Biochemist: A phenylalanine sits on a loop of our target, an archease domain-containing protein from Bacteria candidate phyla, facing a 67-residue helical minibinder.

The target sequence: MGRYEFLEEVALADCAVDVEGNDLDDLFATAAAALADVMVDPATVPSTVERTIALTAPQLDLLLYDWLSELIYRKDRDREVFTRAEVRVSGAGPFELTARVHGGVLDPERTALRADAKAVTFHQFALTSTDGAWRARIVIDI

The starting binder: MFDFAFTDRRFRRLQRRLRRENPEEYDEFKRELLEFARANPELSDEELFYELMNDERSEFLLPFLRQ

Co-folded model of the target and the binder:
Amino acid sequence: MGRYEFLEEVALADCAVDVEGNDLDDLFATAAAALADVMVDPATVPSTVERTIALTAPQLDLLLYDWLSELIYRKDRDREVFTRAEVRVSGAGPFELTARVHGGVLDPERTALRADAKAVTFHQFALTSTDGAWRARIVIDI
Amino acid sequence: MFDFAFTDRRFRRLQRRLRRENPEEYDEFKRELLEFARANPELSDEELFYELMNDERSEFLLPFLRQ
């Protein structure tokens, strides 16, 4: 699992996250974990739900944007937060994502809620590869 | 800032509608917006949307901006 760090001084009204991954699969999985951690304490979400997700996009940064947006959409639709994901990213344009996501239904009596992730923003959104590692900057509207 | 809150809700509504009704145009919308955001790293999403509404590059958005 890669690393992520919440940035207090970068976004005054939003939640900014820097994400690192050893490869694209790891980066996308780590970004999903960061998104969940924005919304909840992951330790308080039981792993009772498993879903699959498949996406395509012409560019990797669009694929990442769509990936995180899909997770937010499912949280809004089904009240489910996914705290862990097994991701595979393939292709060379168009790119494809397949994932198995794990989490649970939000339970107001048991889940420690932190914030509501309303949307992934385009503000400062970036996905880069440097020195064999992948990095992303993501600003989430909460 | 009153315009930020109103602009933000319109922007999200537009995105949801494009995703639902015009997936290929939605991909182009996102690509253009990412490119514009990279050229203007200081702008928030609301500011980006405002600039795009006043720029001819967003012609494909006109049908969706008039509801």
């Amino acid at each position: 699992m890669g690393r992520y760090e919440f940035l207090e001084e970068v976004a005054l009204a939003d939640c900014a996250v820097d994400v690192e991954g050893n490869d694209l699969d790891d980066l996308f999985a780590t970004a999903a974990a960061a998104l969940a951690d924005v919304m909840v304490d992951p330790a308080t979400v039981p792993s009772t739900v498993e879903r699959t997700i498949a996406l395509t996009a012409p560019q990797l940064d669009l694929l990442l944007y769509d990936w995180l947006s899909e997770l937010i959409y499912r949280k809004d639709r089904d009240r489910e937060v996914f705290t862990r994901a097994e991701v595979r990213v393939s292709g060379a344009g168009p790119f494809e994502l397949t994932a198995r996501v794990h989490g649970g239904v939000l339970d107001p009596e048991r889940t420690a809620l932190r914030a509501d992730a309303k949307a992934v923003t385009f503000h400062q959104f970036a996905l880069t590869s440097t020195d064999g590692a992948w990095r992303a900057r993501i600003v989430i509207d909460i | 800032m009153f315009d930020f809150a109103f602009t933000d809700r319109r922007f999200r509504r537009l995105q949801r509608r494009l995703r639902r009704e015009n997936p290929e145009e939605y991909d182009e919308f996102k690509r253009e917006l990412l490119e514009f955001a990279r050229a203007n790293p200081e702008l928030s999403d609301e500011e980006l949307f405002y600039e795009l509404m006043n720029d001819e590059r967003s012609e494909f958005l006109l049908p969706f901006l008039r509801q």

How does the binder meet that ring?

Structural biologist: All structures and binding outcomes here are computer predictions, not measurements. The ring is the target's Phe122, surrounded by the binder's Phe11, Lys30, Leu33, Leu34, Ala37 and Asp45. Nearby, a target helix presents Asp61, Leu62, Tyr65 and Asp66.

Biochemist: Is binding tighter or looser after two binder edits, arginine 38 to glutamine and aspartate 45 to glutamate?

Structural biologist: Looser, by prediction. In helix 2, Arg38 forms a salt bridge with target Asp61; in helix 3, Asp45 hydrogen-bonds to the backbone of target Phe122 and His123. Glutamine lacks the charge and glutamate has a longer reach, but the mutant cannot be placed reliably, and either edit could be responsible.

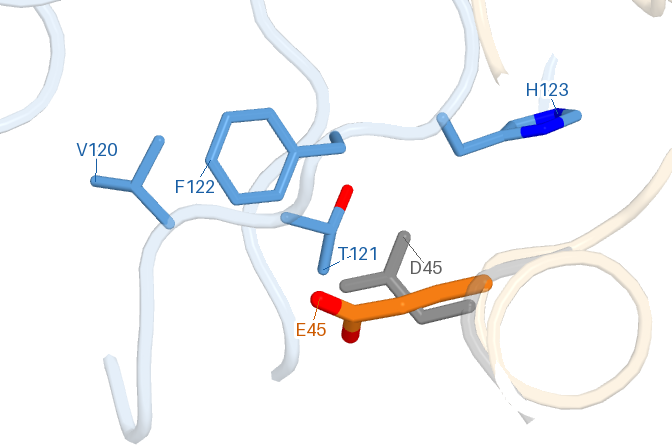
Aspartate 45 to glutamate, with the old side chain gray, the new one orange, and target residues including Thr121, Phe122 and His123 blue. Dashes in these pictures mark polar contacts in a single prediction; the text goes by what most predictions agree on, which may be fewer bonds.

Biochemist: What happens to affinity with glutamine 15 to arginine?

Structural biologist: Predicted affinity falls. Gln15, in helix 1, hydrogen-bonds to target Tyr65. A longer, charged side chain may fit poorly there, though this mutant's position is too uncertain to tell.

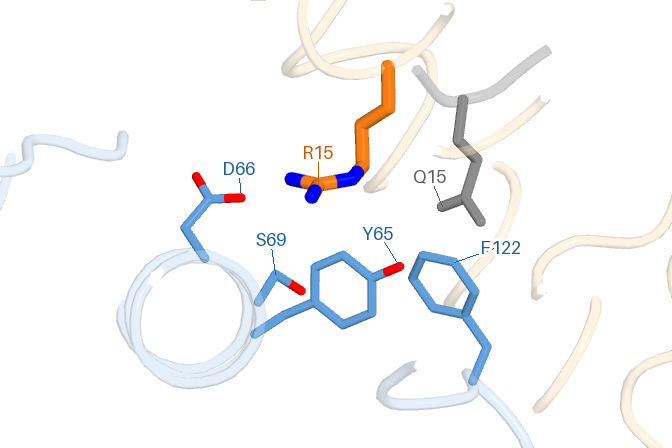
Glutamine 15 to arginine, with target Tyr65, Asp66 and Phe122.

Biochemist: Tell me whether leucine 48 to alanine affects binding.

Structural biologist: It seems to: modelled binding weakens. Leu48, in helix 3, only grazes target Phe122. No dependable arrangement emerges for the mutant; perhaps the leucine also supports the binder's fold.

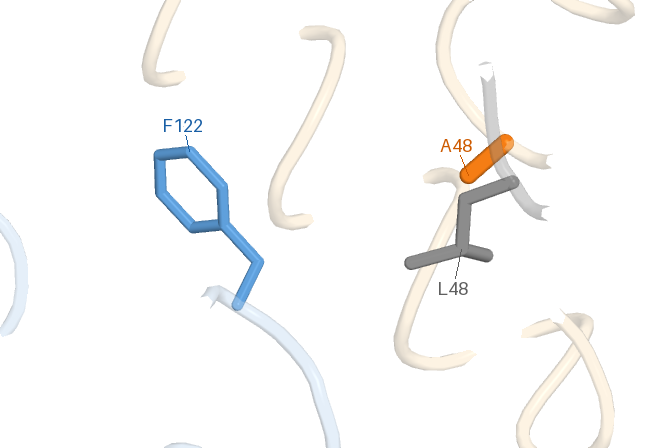
Leucine 48 to alanine, with target Phe122.

Biochemist: Could leucine 34 to histidine, with arginine 38 to methionine, boost binding?

Structural biologist: No, they are predicted to reduce it sharply. Leu34, in helix 2, lies against target Asp61, Leu62, Phe122 and Phe125, a largely oily pocket for a polar histidine. Methionine also gives up Arg38's charge. The complex is uncertain, and the two effects cannot be separated.

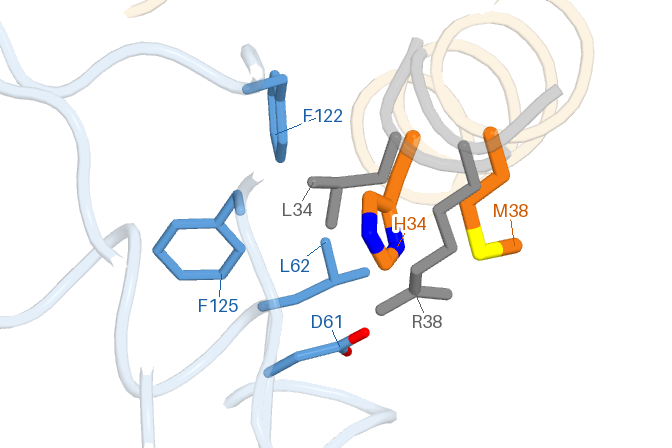
Leucine 34 to histidine and arginine 38 to methionine, with target Asp61, Leu62, Phe122 and Phe125.

Biochemist: Where does lysine 30 to alanine stand against the starting design?

Structural biologist: Far ahead in predicted binding. Lys30, in helix 2, touches target Leu62, Tyr65 and Phe122 and pairs with Asp66. Alanine keeps only Leu62 and Phe122, but the binder's Arg19 now bridges to Asp66 and its Arg16 meets target Tyr73. Removing a long, charged side chain probably lets the helices settle better. This becomes the best design so far, and the next mutants build on it.

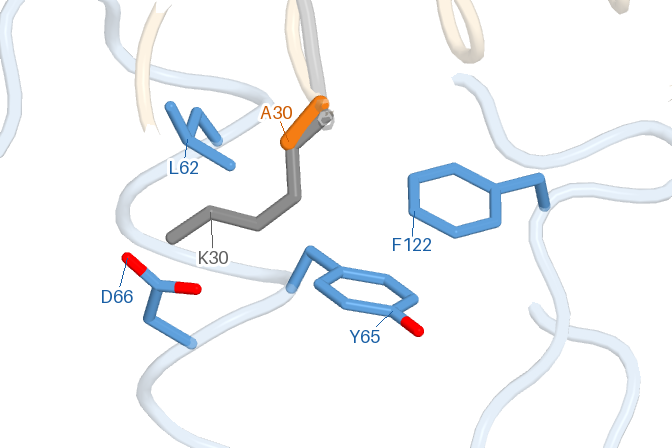
Lysine 30 to alanine, with target Leu62, Tyr65, Asp66 and Phe122.

Biochemist: Tighter or looser after arginine 16 to histidine?

Structural biologist: Looser, in the model. Both side chains rest on target Tyr73 from helix 1, so the contacts don't explain the drop.

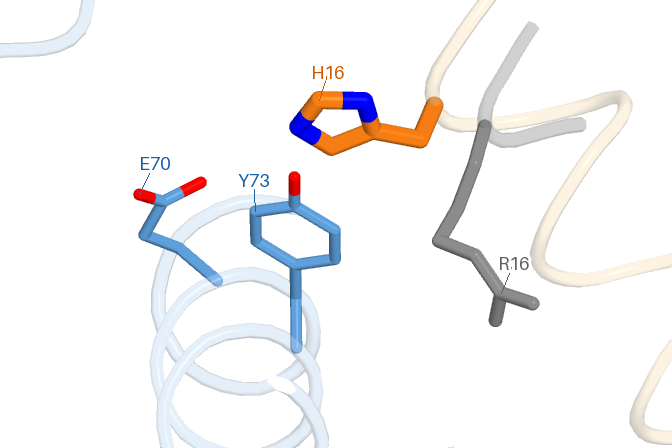
Arginine 16 to histidine, with target Glu70 and Tyr73.

Biochemist: What happens to affinity with glutamine 15 to arginine plus aspartate 27 to histidine?

Structural biologist: Computed affinity falls. Arg15 leans on target Tyr65 but loses glutamine's hydrogen bond and its contact with Phe122. In helix 2, His27 replaces a negative charge near target Asp66 with a hydrogen bond and reaches Ala57. However, the binder's Tyr26 and Ala30 leave target Leu62, and its Asp45 no longer lies against Phe122.

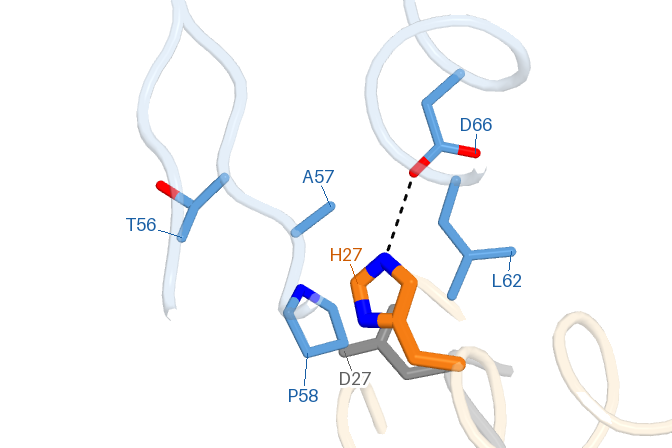
Aspartate 27 to histidine, with target Ala57, Pro58, Leu62 and Asp66.

Biochemist: Does glutamine 15 to arginine alone affect binding, now that Ala30 is present?

Structural biologist: It seems to: predicted binding weakens greatly. Arginine keeps the Tyr65 hydrogen bond and Phe122 contact, and the binder's Pro41 gains a backbone hydrogen bond to target His123, while its Arg19 packs less against Asp66. Those shifts hardly explain so large a loss; bulk or charge may be unwelcome here.

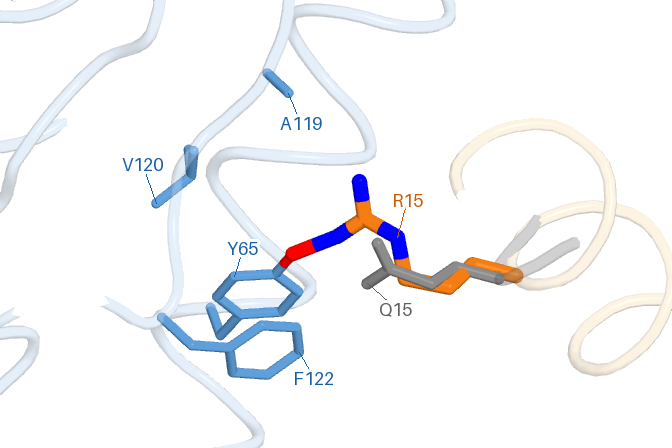
Glutamine 15 to arginine, with target Tyr65, Ala119 and Phe122.

Biochemist: Could changing the binder's own leucine 62 to alanine boost binding?

Structural biologist: No, the prediction is weaker binding, although the binder's Phe49 gains contact with target Phe122. Neither side chain at this helix 4 position consistently touches the target, so the leucine may matter for internal packing.

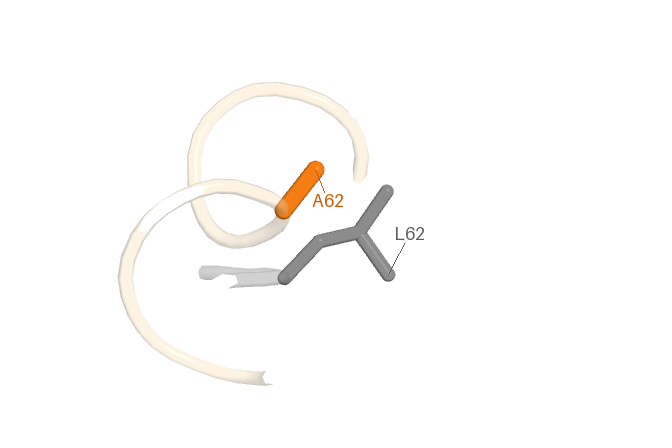
Leucine 62 to alanine in the binder, with no target residue near enough to draw.

Biochemist: Where does leucine 48 to glutamate stand against the best design so far?

Structural biologist: Far behind, as modelled. Leu48 now sits against target Phe122, whereas glutamate hydrogen-bonds to His123 instead. The binder's Asp45 gains a bond to Thr121 but loses its hold on Phe122, and its Tyr26 leaves target Leu62. Together with the alanine mutant, this suggests the position needs hydrophobic bulk.

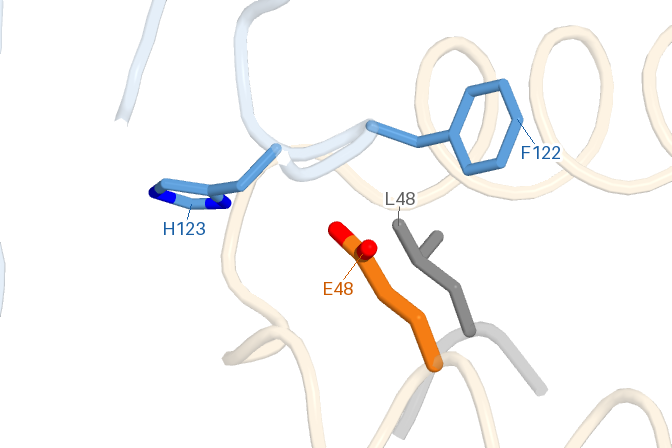
Leucine 48 to glutamate, with target Phe122 and His123.

Biochemist: Tighter or looser after arginine 16 to histidine with aspartate 27 to histidine?

Structural biologist: Looser is the prediction. His16 stays on target Tyr73 and His27 bonds to Asp66, but the binder's Tyr26 and Ala30 again lose target Leu62. The edit at 16 is unfavorable by itself in this design, so His27's share is unclear.

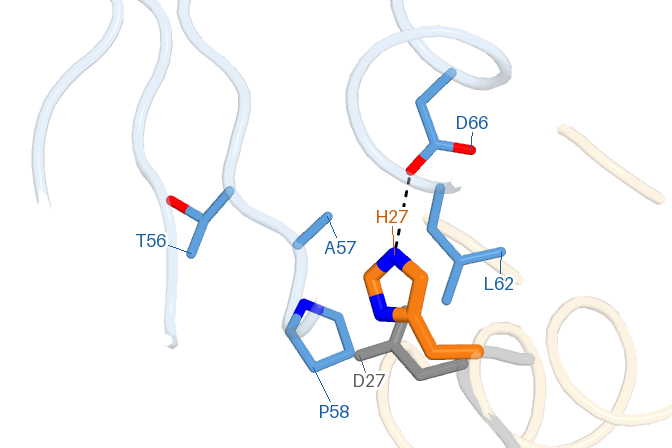
Aspartate 27 to histidine, with target Ala57, Pro58, Leu62 and Asp66.

Biochemist: What happens to affinity with threonine 7 to serine and leucine 33 to methionine?

Structural biologist: Predicted affinity rises. Position 7, in a loop, has no lasting target contact either way. Met33, in helix 2, meets target Phe122 as leucine does, and its flexibility may suit the ring. The binder's Phe29 joins it there, and Arg12 bridges to target Asp141, while Arg38 loses its bridge to Asp61. Neither edit can take sole credit, and both carry forward.

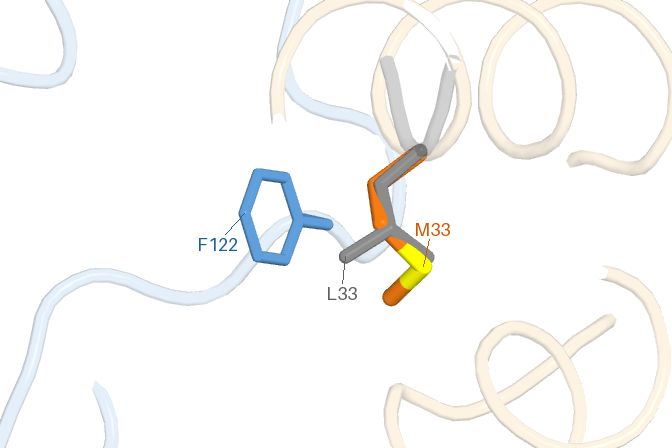
Leucine 33 to methionine, with target Phe122.

Biochemist: Tell me whether glutamate 56 to proline affects binding.

Structural biologist: It seems to: computed binding improves. Neither residue holds a contact with the target from this loop. Proline restricts the backbone and may steady the fold, though the contacts cannot show that. This mutant is now the best design so far.

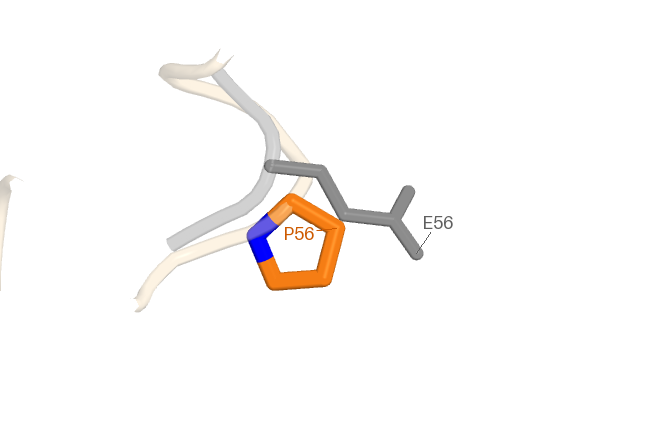
Glutamate 56 to proline, with no target residue near enough to draw.

Biochemist: Could aspartate 8 to serine boost binding?

Structural biologist: No, it is expected to reduce it. Asp8, in helix 1, lies near the like-charged target Asp141, and serine makes a hydrogen bond there instead. That looks helpful, so the contacts don't account for the result. Aspartate may stabilize the start of its helix.

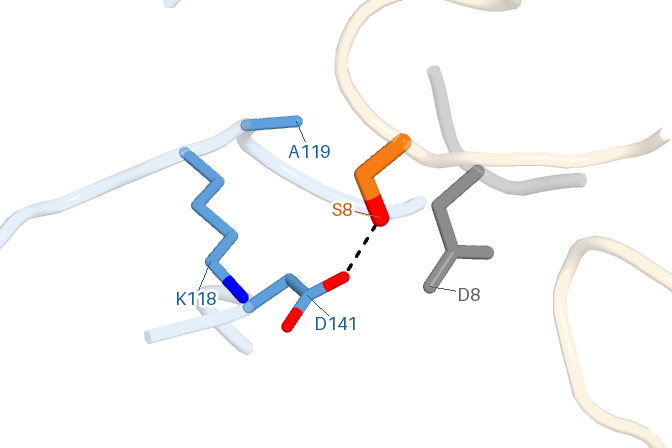
Aspartate 8 to serine, with target Lys118, Ala119 and Asp141.

Biochemist: Where does arginine 16 to histidine stand against the current best design?

Structural biologist: About level in predicted binding, so Arg16 stays. Both residues still touch target Tyr73. The earlier penalty apparently depends on the rest of the binder.

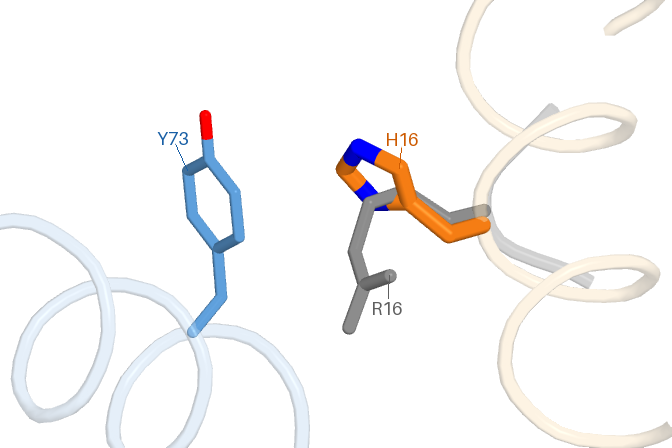
Arginine 16 to histidine, with target Tyr73.

Biochemist: Tighter or looser after aspartate 27 to histidine with glutamate 35 to aspartate?

Structural biologist: Looser, the model says. Position 35, in helix 2, makes no regular target contact with either acid. His27 again bonds to target Asp66, and the binder's Arg31 switches from target Gln59 to a salt bridge with Asp61. Once more, Ala30 loses target Leu62.

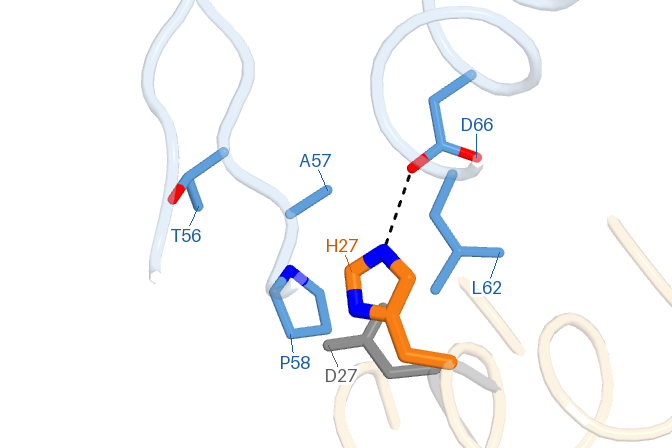
Aspartate 27 to histidine, with target Ala57, Pro58, Leu62 and Asp66.

Biochemist: What happens to affinity with glutamine 15 to arginine and aspartate 27 to histidine in this design?

Structural biologist: Predicted affinity falls steeply. Arg15 bonds to target Tyr65 but loses Phe122, and His27 bonds to Asp66. Ala30 parts from target Leu62, as in every His27 mutant. The ring may wedge those surfaces apart, but that edit never appears alone.

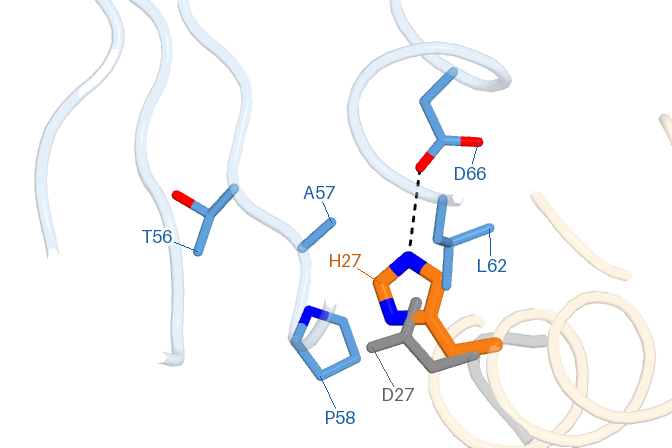
Aspartate 27 to histidine, with target Pro58, Leu62 and Asp66.

Biochemist: Does glutamate 25 to alanine affect binding?

Structural biologist: It doesn't appear to; predicted binding holds steady. Neither side chain engages the target consistently from this spot in helix 2, and Glu25 stays.

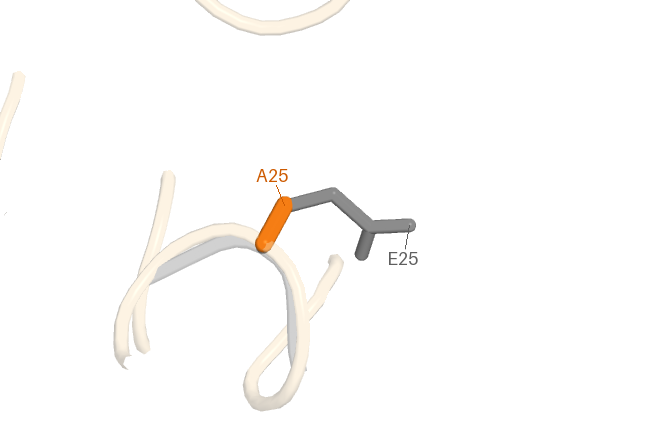
Glutamate 25 to alanine, with no target residue near enough to draw.

Biochemist: Which design comes out best overall?

Structural biologist: The one combining lysine 30 to alanine, threonine 7 to serine, leucine 33 to methionine and glutamate 56 to proline. It is predicted to bind far better than the start, with a confidently modelled interface.

Its sequence: MFDFAFSDRRFRRLQRRLRRENPEEYDEFAREMLEFARANPELSDEELFYELMNDPRSEFLLPFLRQ

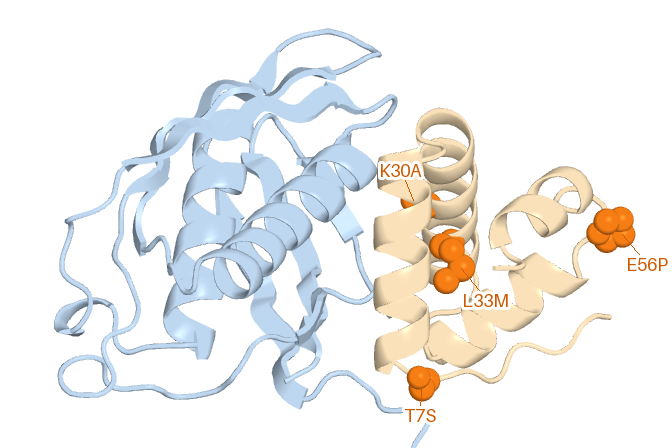
The whole final complex, with the target pale blue, the binder pale orange and side chains that differ from the start as orange spheres.

Biochemist: So what does this target want from a binder?

Structural biologist: The predictions favor a hydrophobic cradle for target Phe122, built from the binder's Phe11, Phe29, Ala30, Met33, Leu34, Ala37 and Leu48. Position 30 does better small and position 48 large and oily, while Leu34 also reaches target Leu62 and Phe125.

Around that cradle, the favored design has neutral Gln15 bonding to target Tyr65, Arg16 resting on Tyr73 and short Asp45 gripping the backbone of Phe122 and His123. Its arginines answer the target's acids: Arg12 pairs with Asp141, Arg19 with Asp66 and Glu70, and Arg38, its bridge present again, with Asp61. Away from the interface, the predictions favor the binder's Pro56 and Leu62.

They disfavor arginine at 15, lysine at 30, alanine or glutamate at 48, and every combination tried with histidine at 27 or 34 or without Arg38. Even replacing a like-charge pairing with a hydrogen bond, as at position 8, can lower predicted binding.